# Fitting a minibinder to a Yersinia FaeA-like protein

The surface in question is a patch of helices on a FaeA-like family protein from Yersinia intermedia, where exposed hydrophobic side chains sit among arginines, with a loop alongside. An 80-residue minibinder covers it with its second and third helices and the loop joining them. All structures and outcomes here come from computation, not from experiment.

Target sequence: MQKEAVKTARSERQVTQVYGVLSTLCAQRYGPDGEIPPQSAWPKTRDIADLCDISIYLSRQVLLTLVARCKVQVTPHSINNSLRWFIIENKGTVVQGE

Starting binder: NNLSLKEIRERLKELYEIVEKYRPRATSDLARSMYKDLRKMYLDTESWLEAGTLGRDDALEILEGFRRMVDEYVRVVLNQ

Predicted complex (target, then binder):
């Protein structure tokens, strides 16, 4: 009955799926020295939506949830009509002394 | 289509007004669940448009999806 209805509430499985797909796309885009590419080369909301087979709305909603969780960064404005997304590198090595 | 962001926002609002118009008749579990989903989707999308962070092509696709969901919601509500 809801087969074609877009579920607007996310589940943790969808969050994990979106993060995993974005991580894979980002891994393909690092520069030779491991630097983050220019923002124009970052994945688009549609790239995630297509690979996860979810709507644009759900893709963006989950990506924004990941931004709120500090797992993903987003461009402040659209670039070629889409926000751009990139994983946040884990900064787990905190140098105490700050 | 050639809809501007302003026109897309206006059409989203018109569709959401239909959602609220039918809310008093949305008494089944399914209809109530669809209402919650539509309300969240509308409020999220409106917030993104207000912030200026939703591009026109994405907004247009959201509008098209929202229209289909509203159509189905109305059918569910009318068929109880």

Each step makes substitutions in the baseline, the best design so far.

## 1. K40E and L54M

Binder Lys40, in helix 2, grazes target Tyr57 and Gln61, while Leu54 in the loop rests against target Arg60. What do K40E and L54M do together?

The pair scores below the baseline and is dropped. Glu40 hydrogen-bonds to Gln61 and Met54 still rests on Arg60, so the contacts do not explain the decline.

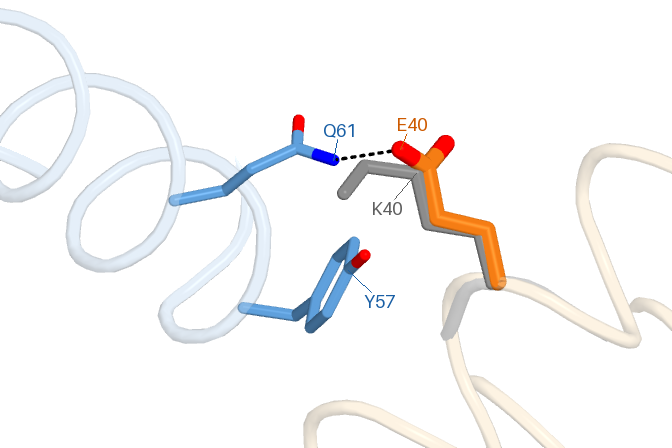
K40E beside target Tyr57 and Gln61, with the old side chain gray, the new one orange and target residues blue. Dashes in these pictures mark polar contacts in a single prediction; only those that persist from model to model count as bonds in the text.

## 2. D44G and D57L

Binder Asp44, in helix 2, hydrogen-bonds to target Tyr57 and lies against it. Asp57, in helix 3, brushes target Arg46. How do D44G and D57L fare?

Predicted affinity is far lower, and no reliable pose emerges. Glycine cannot supply that side-chain bond and tends to destabilize helices, but Leu57 may share the blame.

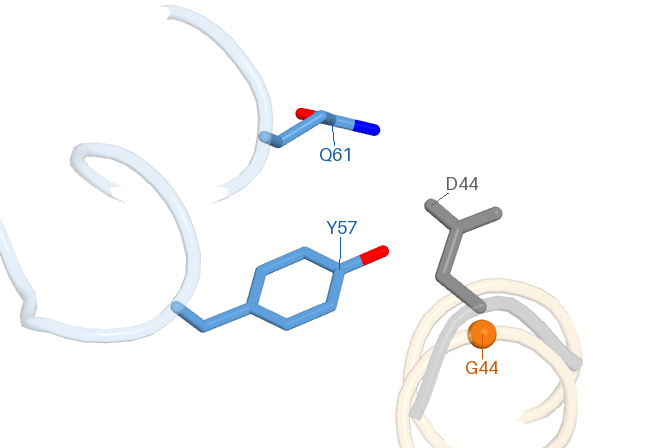
D44G with target Tyr57 and Gln61.

## 3. W48M

Binder Trp48, in helix 2, spreads across target Tyr57, Arg60, Gln61 and Leu64. What follows from W48M?

It is predicted to weaken binding greatly, leaving the binder's placement uncertain. Methionine is hydrophobic too, but its thin, flexible chain probably cannot cover the surface that a broad ring does.

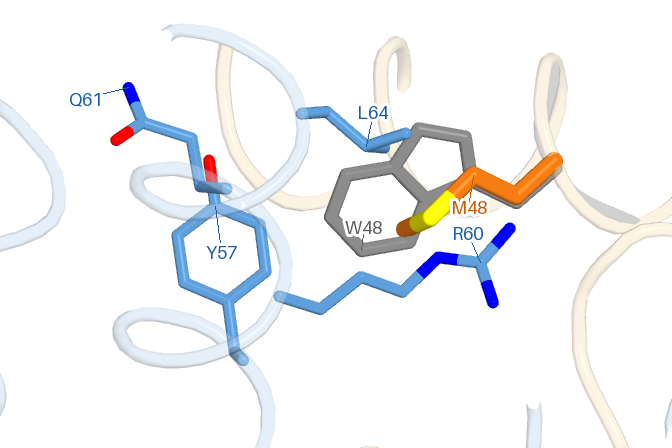
W48M with target Tyr57, Arg60, Gln61 and Leu64.

## 4. T53D

Thr53, in the binder's loop, hydrogen-bonds to target Arg60 through both backbone and side chain, and touches target Leu83. What about T53D?

It scores about level with the baseline, which stays. Asp53 hydrogen-bonds through its backbone to Arg60 and target Ser78, and still touches Leu83. The new bond, or a negative charge near arginine, may offset the lost side-chain bond.

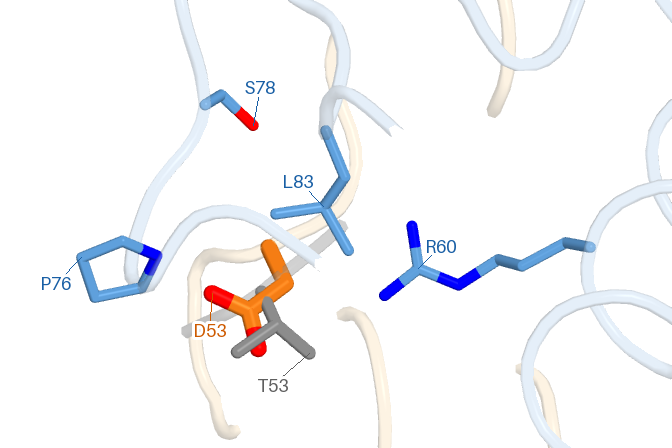
T53D with target Arg60, Pro76, Ser78 and Leu83.

## 5. L54R and E72D

Binder Leu54 leans on target Arg60, whereas Glu72, in helix 3, has no lasting contact. Where do L54R and E72D lead?

The variant scores far below the baseline and has no dependable pose. Repulsion between Arg54 and Arg60 is plausible, though neither substitution is tested alone.

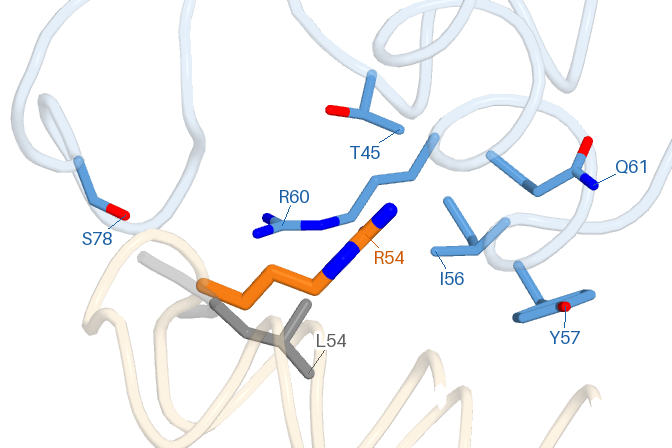
L54R with target residues including Ile56, Tyr57 and Arg60.

## 6. T53A

Binder Thr53 offers target Arg60 a hydroxyl as well as a backbone bond. What happens with T53A?

Predicted affinity falls sharply, and the complex cannot be placed with confidence. Alanine retains the backbone, so the side chain seems to matter. Threonine and aspartate both present oxygen near Arg60, and alanine presents none.

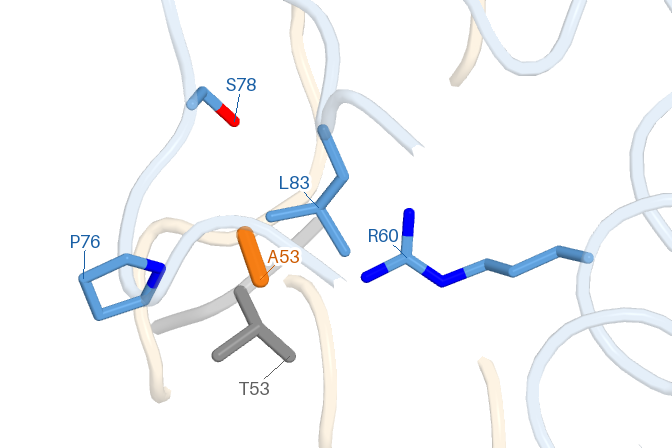
T53A with target Arg60, Pro76, Ser78 and Leu83.

## 7. K40N and T53V

Binder Lys40 skims target Tyr57 and Gln61, and Thr53 meets Arg60 and Leu83. How does K40N combine with T53V?

Together they are predicted to weaken binding severely, with no trustworthy pose. Valine has threonine's shape without its hydroxyl, which fits a need for polarity, although Asn40 could contribute.

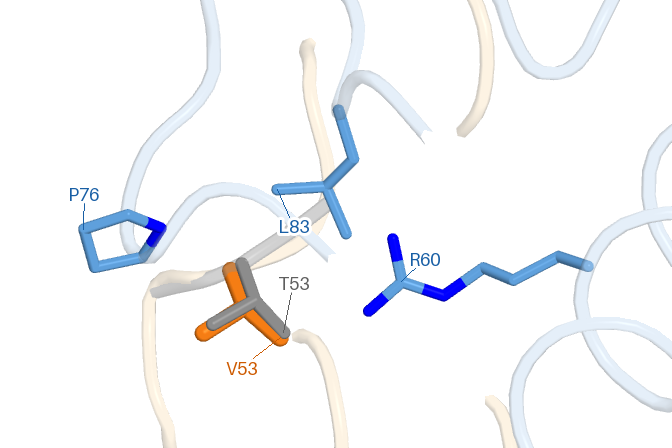
T53V with target Arg60, Pro76 and Leu83.

## 8. T53L and I62F

Binder Thr53 adjoins target Arg60 and Leu83, while Ile62, in helix 3, nestles against target Ile56 and Tyr57. What comes of T53L with I62F?

This design scores far below the baseline, its docking unresolved. Leucine removes the polar group at 53 and phenylalanine may crowd its neighbors, but the effects cannot be separated.

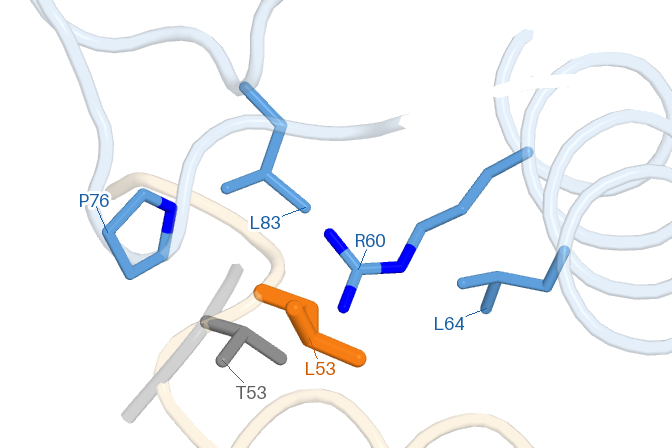
T53L with target Arg60, Leu64, Pro76 and Leu83.

## 9. T53I and L54Y

Binder Thr53 and Leu54 both contact target Arg60. How does the loop respond to T53I and L54Y?

Predicted affinity is much lower, and no convincing pose appears. Isoleucine cannot hydrogen-bond through its side chain, and the bulkier tyrosine might also disturb the loop.

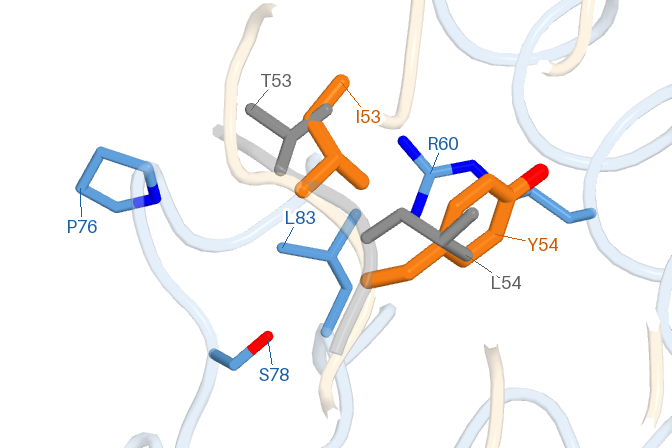
T53I and L54Y with target Arg60, Pro76, Ser78 and Leu83.

## 10. K40E and M41Q

In binder helix 2, Met41 presses on target Tyr57, while Lys40 only grazes Tyr57 and Gln61. What do K40E and M41Q bring?

They score far below the baseline, without a settled pose. Glu40 allowed a pose in step 1, so suspicion falls on polar glutamine replacing methionine against the ring, though this is not isolated.

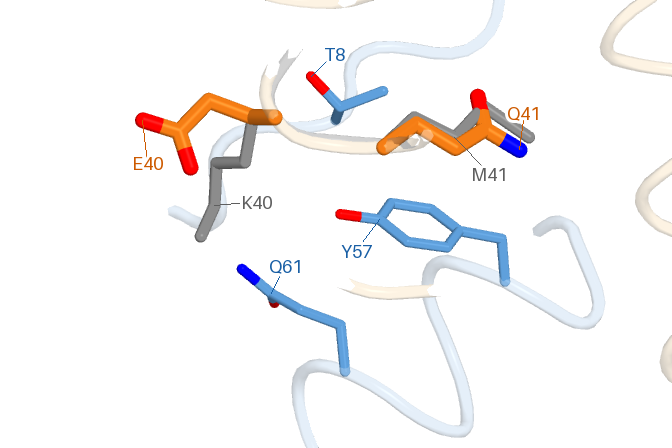
K40E and M41Q with target Thr8, Tyr57 and Gln61.

## 11. L30I and D58Q

Binder Leu30, in helix 2, touches target Gln2, and Asp58, in helix 3, sits against target Ile56. What is the effect of L30I with D58Q?

The pair is predicted to weaken binding greatly. The binder docks differently, with Ile30 on target Val6 and Gln58 on target Tyr19. Losing an acid from this arginine-bearing patch may matter, but either substitution could cause the shift.

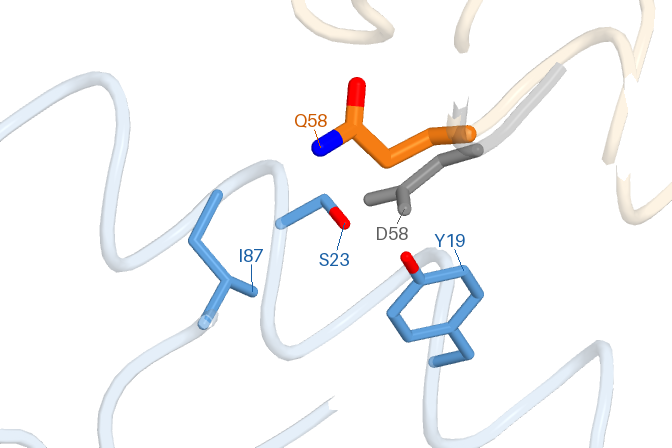
D58Q with target Tyr19, Ser23 and Ile87.

## 12. D37N and E61A

Binder Asp37, in helix 2, has no regular partner on the target. Glu61, in helix 3, forms a salt bridge with target Arg46 and touches Ile56. What do D37N and E61A yield?

Predicted affinity drops steeply, and the pose becomes uncertain. Alanine cannot form the salt bridge, an appealing explanation, but position 37 has changed too.

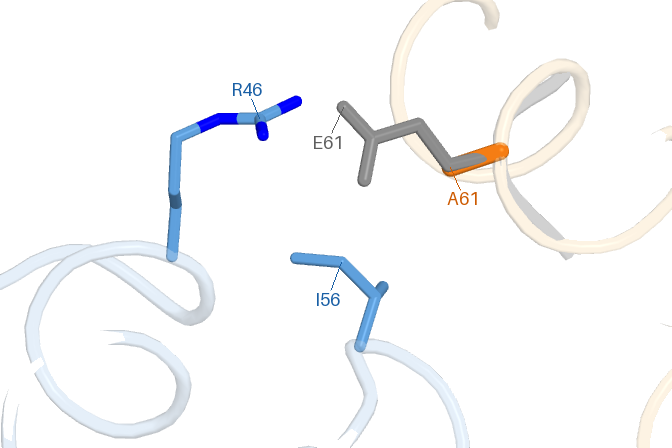
E61A with target Arg46 and Ile56.

## 13. D37S

Binder Asp37 makes no persistent contact with the target. How does D37S fare alone?

It scores far below the baseline, with no reliable placement. The contacts offer no explanation, and the result cautions against blaming step 12 solely on Ala61.

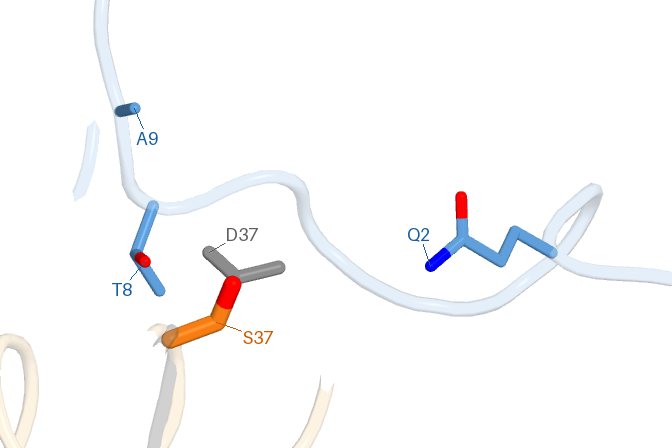
D37S with target Gln2, Thr8 and Ala9.

## 14. D37F

And D37F, which replaces the same unpartnered binder aspartate with a large ring?

It too is predicted to weaken binding severely, and gives no credible pose. Every replacement tried at 37 removes a negative charge, so longer-range attraction or the binder's own structure may be involved.

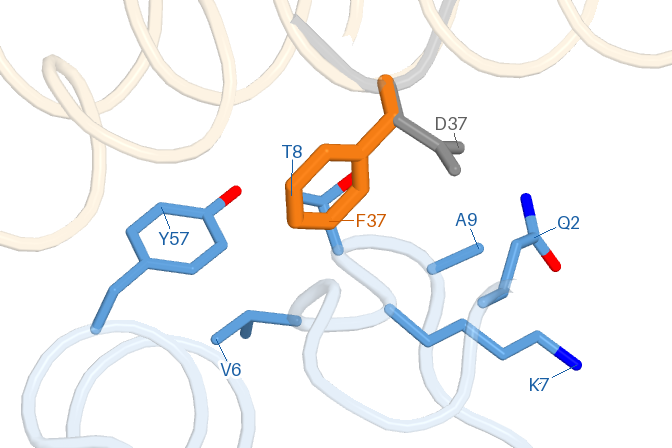
D37F with target residues including Val6, Lys7 and Tyr57.

## 15. S33D and D57E

Binder Ser33, in helix 2, just reaches target Gln2, and Asp57 brushes target Arg46. What results from S33D and D57E?

The pair scores above the baseline, and both substitutions are carried forward. Asp33 has no steady partner and Glu57 still only brushes Arg46, so direct contacts do not explain the gain. Extra negative charge might help, as might glutamate's greater liking for helices.

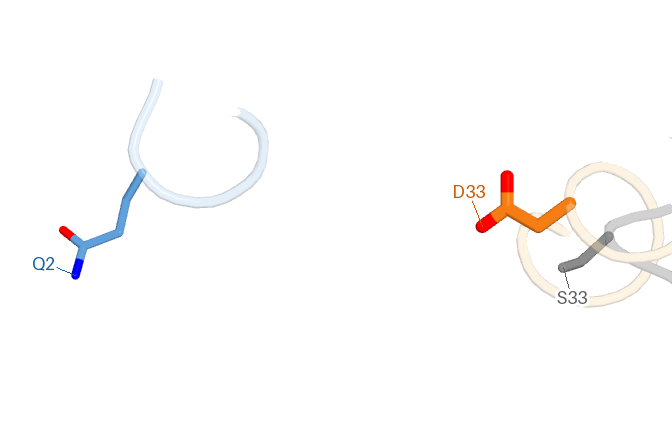
S33D with target Gln2.

## 16. G55D

Gly55, in the binder's loop, lightly touches target Asn81. What does G55D do?

Predicted affinity is higher, and this design becomes the baseline. Asp55 hydrogen-bonds to target Ser78 and the backbone of Ser82, and lies against Asn81. Binder Leu54 regains contact with Arg60, while Thr53 leaves Leu83. The carboxylate probably ties the two loops together in a way glycine cannot.

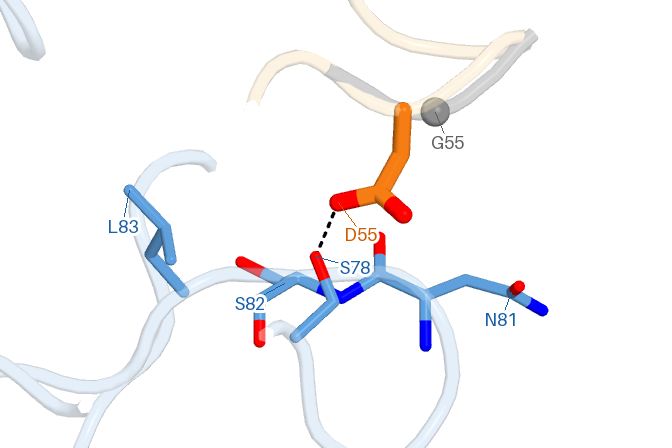
G55D with target Ser78, Asn81, Ser82 and Leu83.

## 17. E17R and E61D

Binder Glu17, in helix 1, has no steady contact, while Glu61 pairs with target Arg46 and touches Ile56. How do E17R and E61D compare?

Predicted affinity is essentially unchanged, and neither is kept. Arg17 remains unpartnered and Asp61 preserves both contacts, suggesting that either acid can reach Arg46.

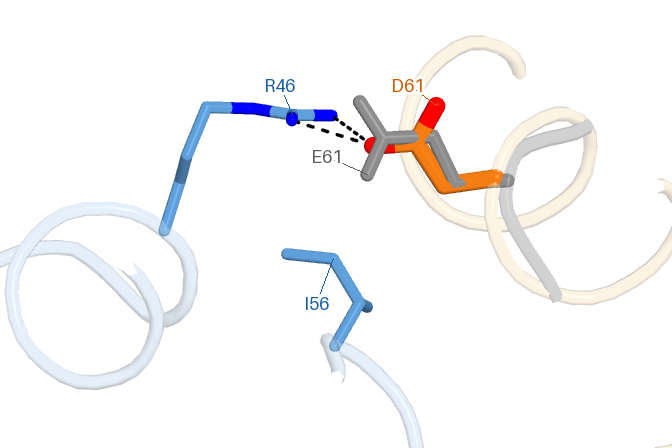
E61D with target Arg46 and Ile56.

## 18. L30E

In the current baseline, binder Leu30 no longer touches the target consistently. What does L30E change?

It scores about the same, so leucine stays. Glu30 finds no partner either, which may be why such different chemistry is tolerated.

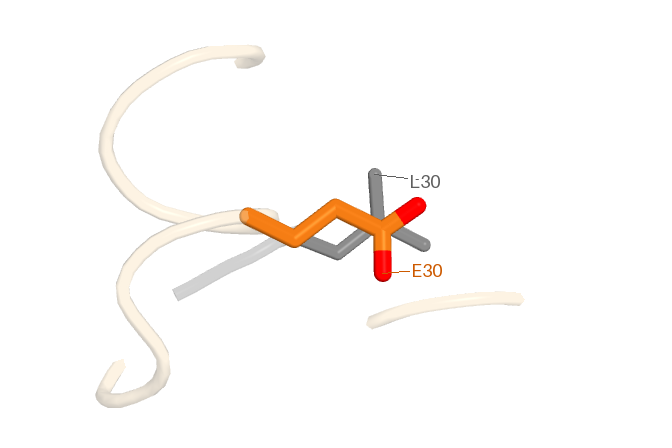
L30E, with no target residue close enough to be drawn.

## What the predictions favor

The best design carries S33D, G55D and D57E. It scores far above the start and has a confidently predicted interface.

Final binder: NNLSLKEIRERLKELYEIVEKYRPRATSDLARDMYKDLRKMYLDTESWLEAGTLDREDALEILEGFRRMVDEYVRVVLNQ

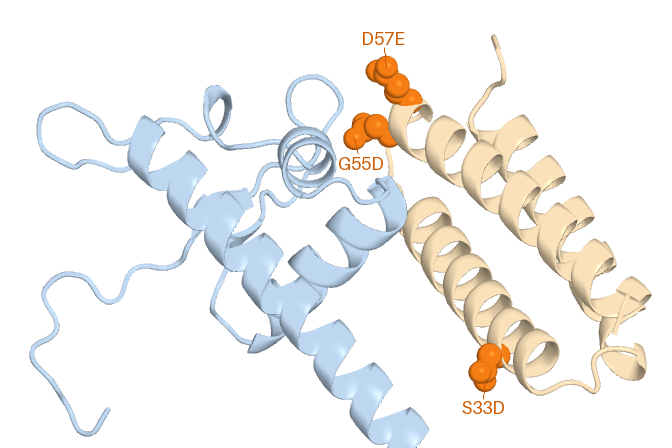
The final complex, with the target pale blue, the binder pale orange and side chains that differ from the start as orange spheres.

The predictions favor a hydrophobic center edged with acids. Binder Trp48 provides a broad ring across target Tyr57, Arg60, Gln61 and Leu64. Met41, Leu54 and Ile62 add hydrophobic packing, and Asp44 hydrogen-bonds to Tyr57, although these four are only changed in pairs of substitutions.

In the binder's loop, position 53 favors threonine or aspartate beside target Arg60, and position 55 favors aspartate facing target Ser78, Asn81 and Ser82. Binder Asp58 and Glu61 form salt bridges with target Arg46, with aspartate apparently serving at 61 too, and binder Asp29 pairs with target Lys3.

The changes to avoid are trading Trp48 for a slimmer side chain, making position 53 nonpolar and replacing Asp37, which matters in these predictions despite having no steady contact with the target.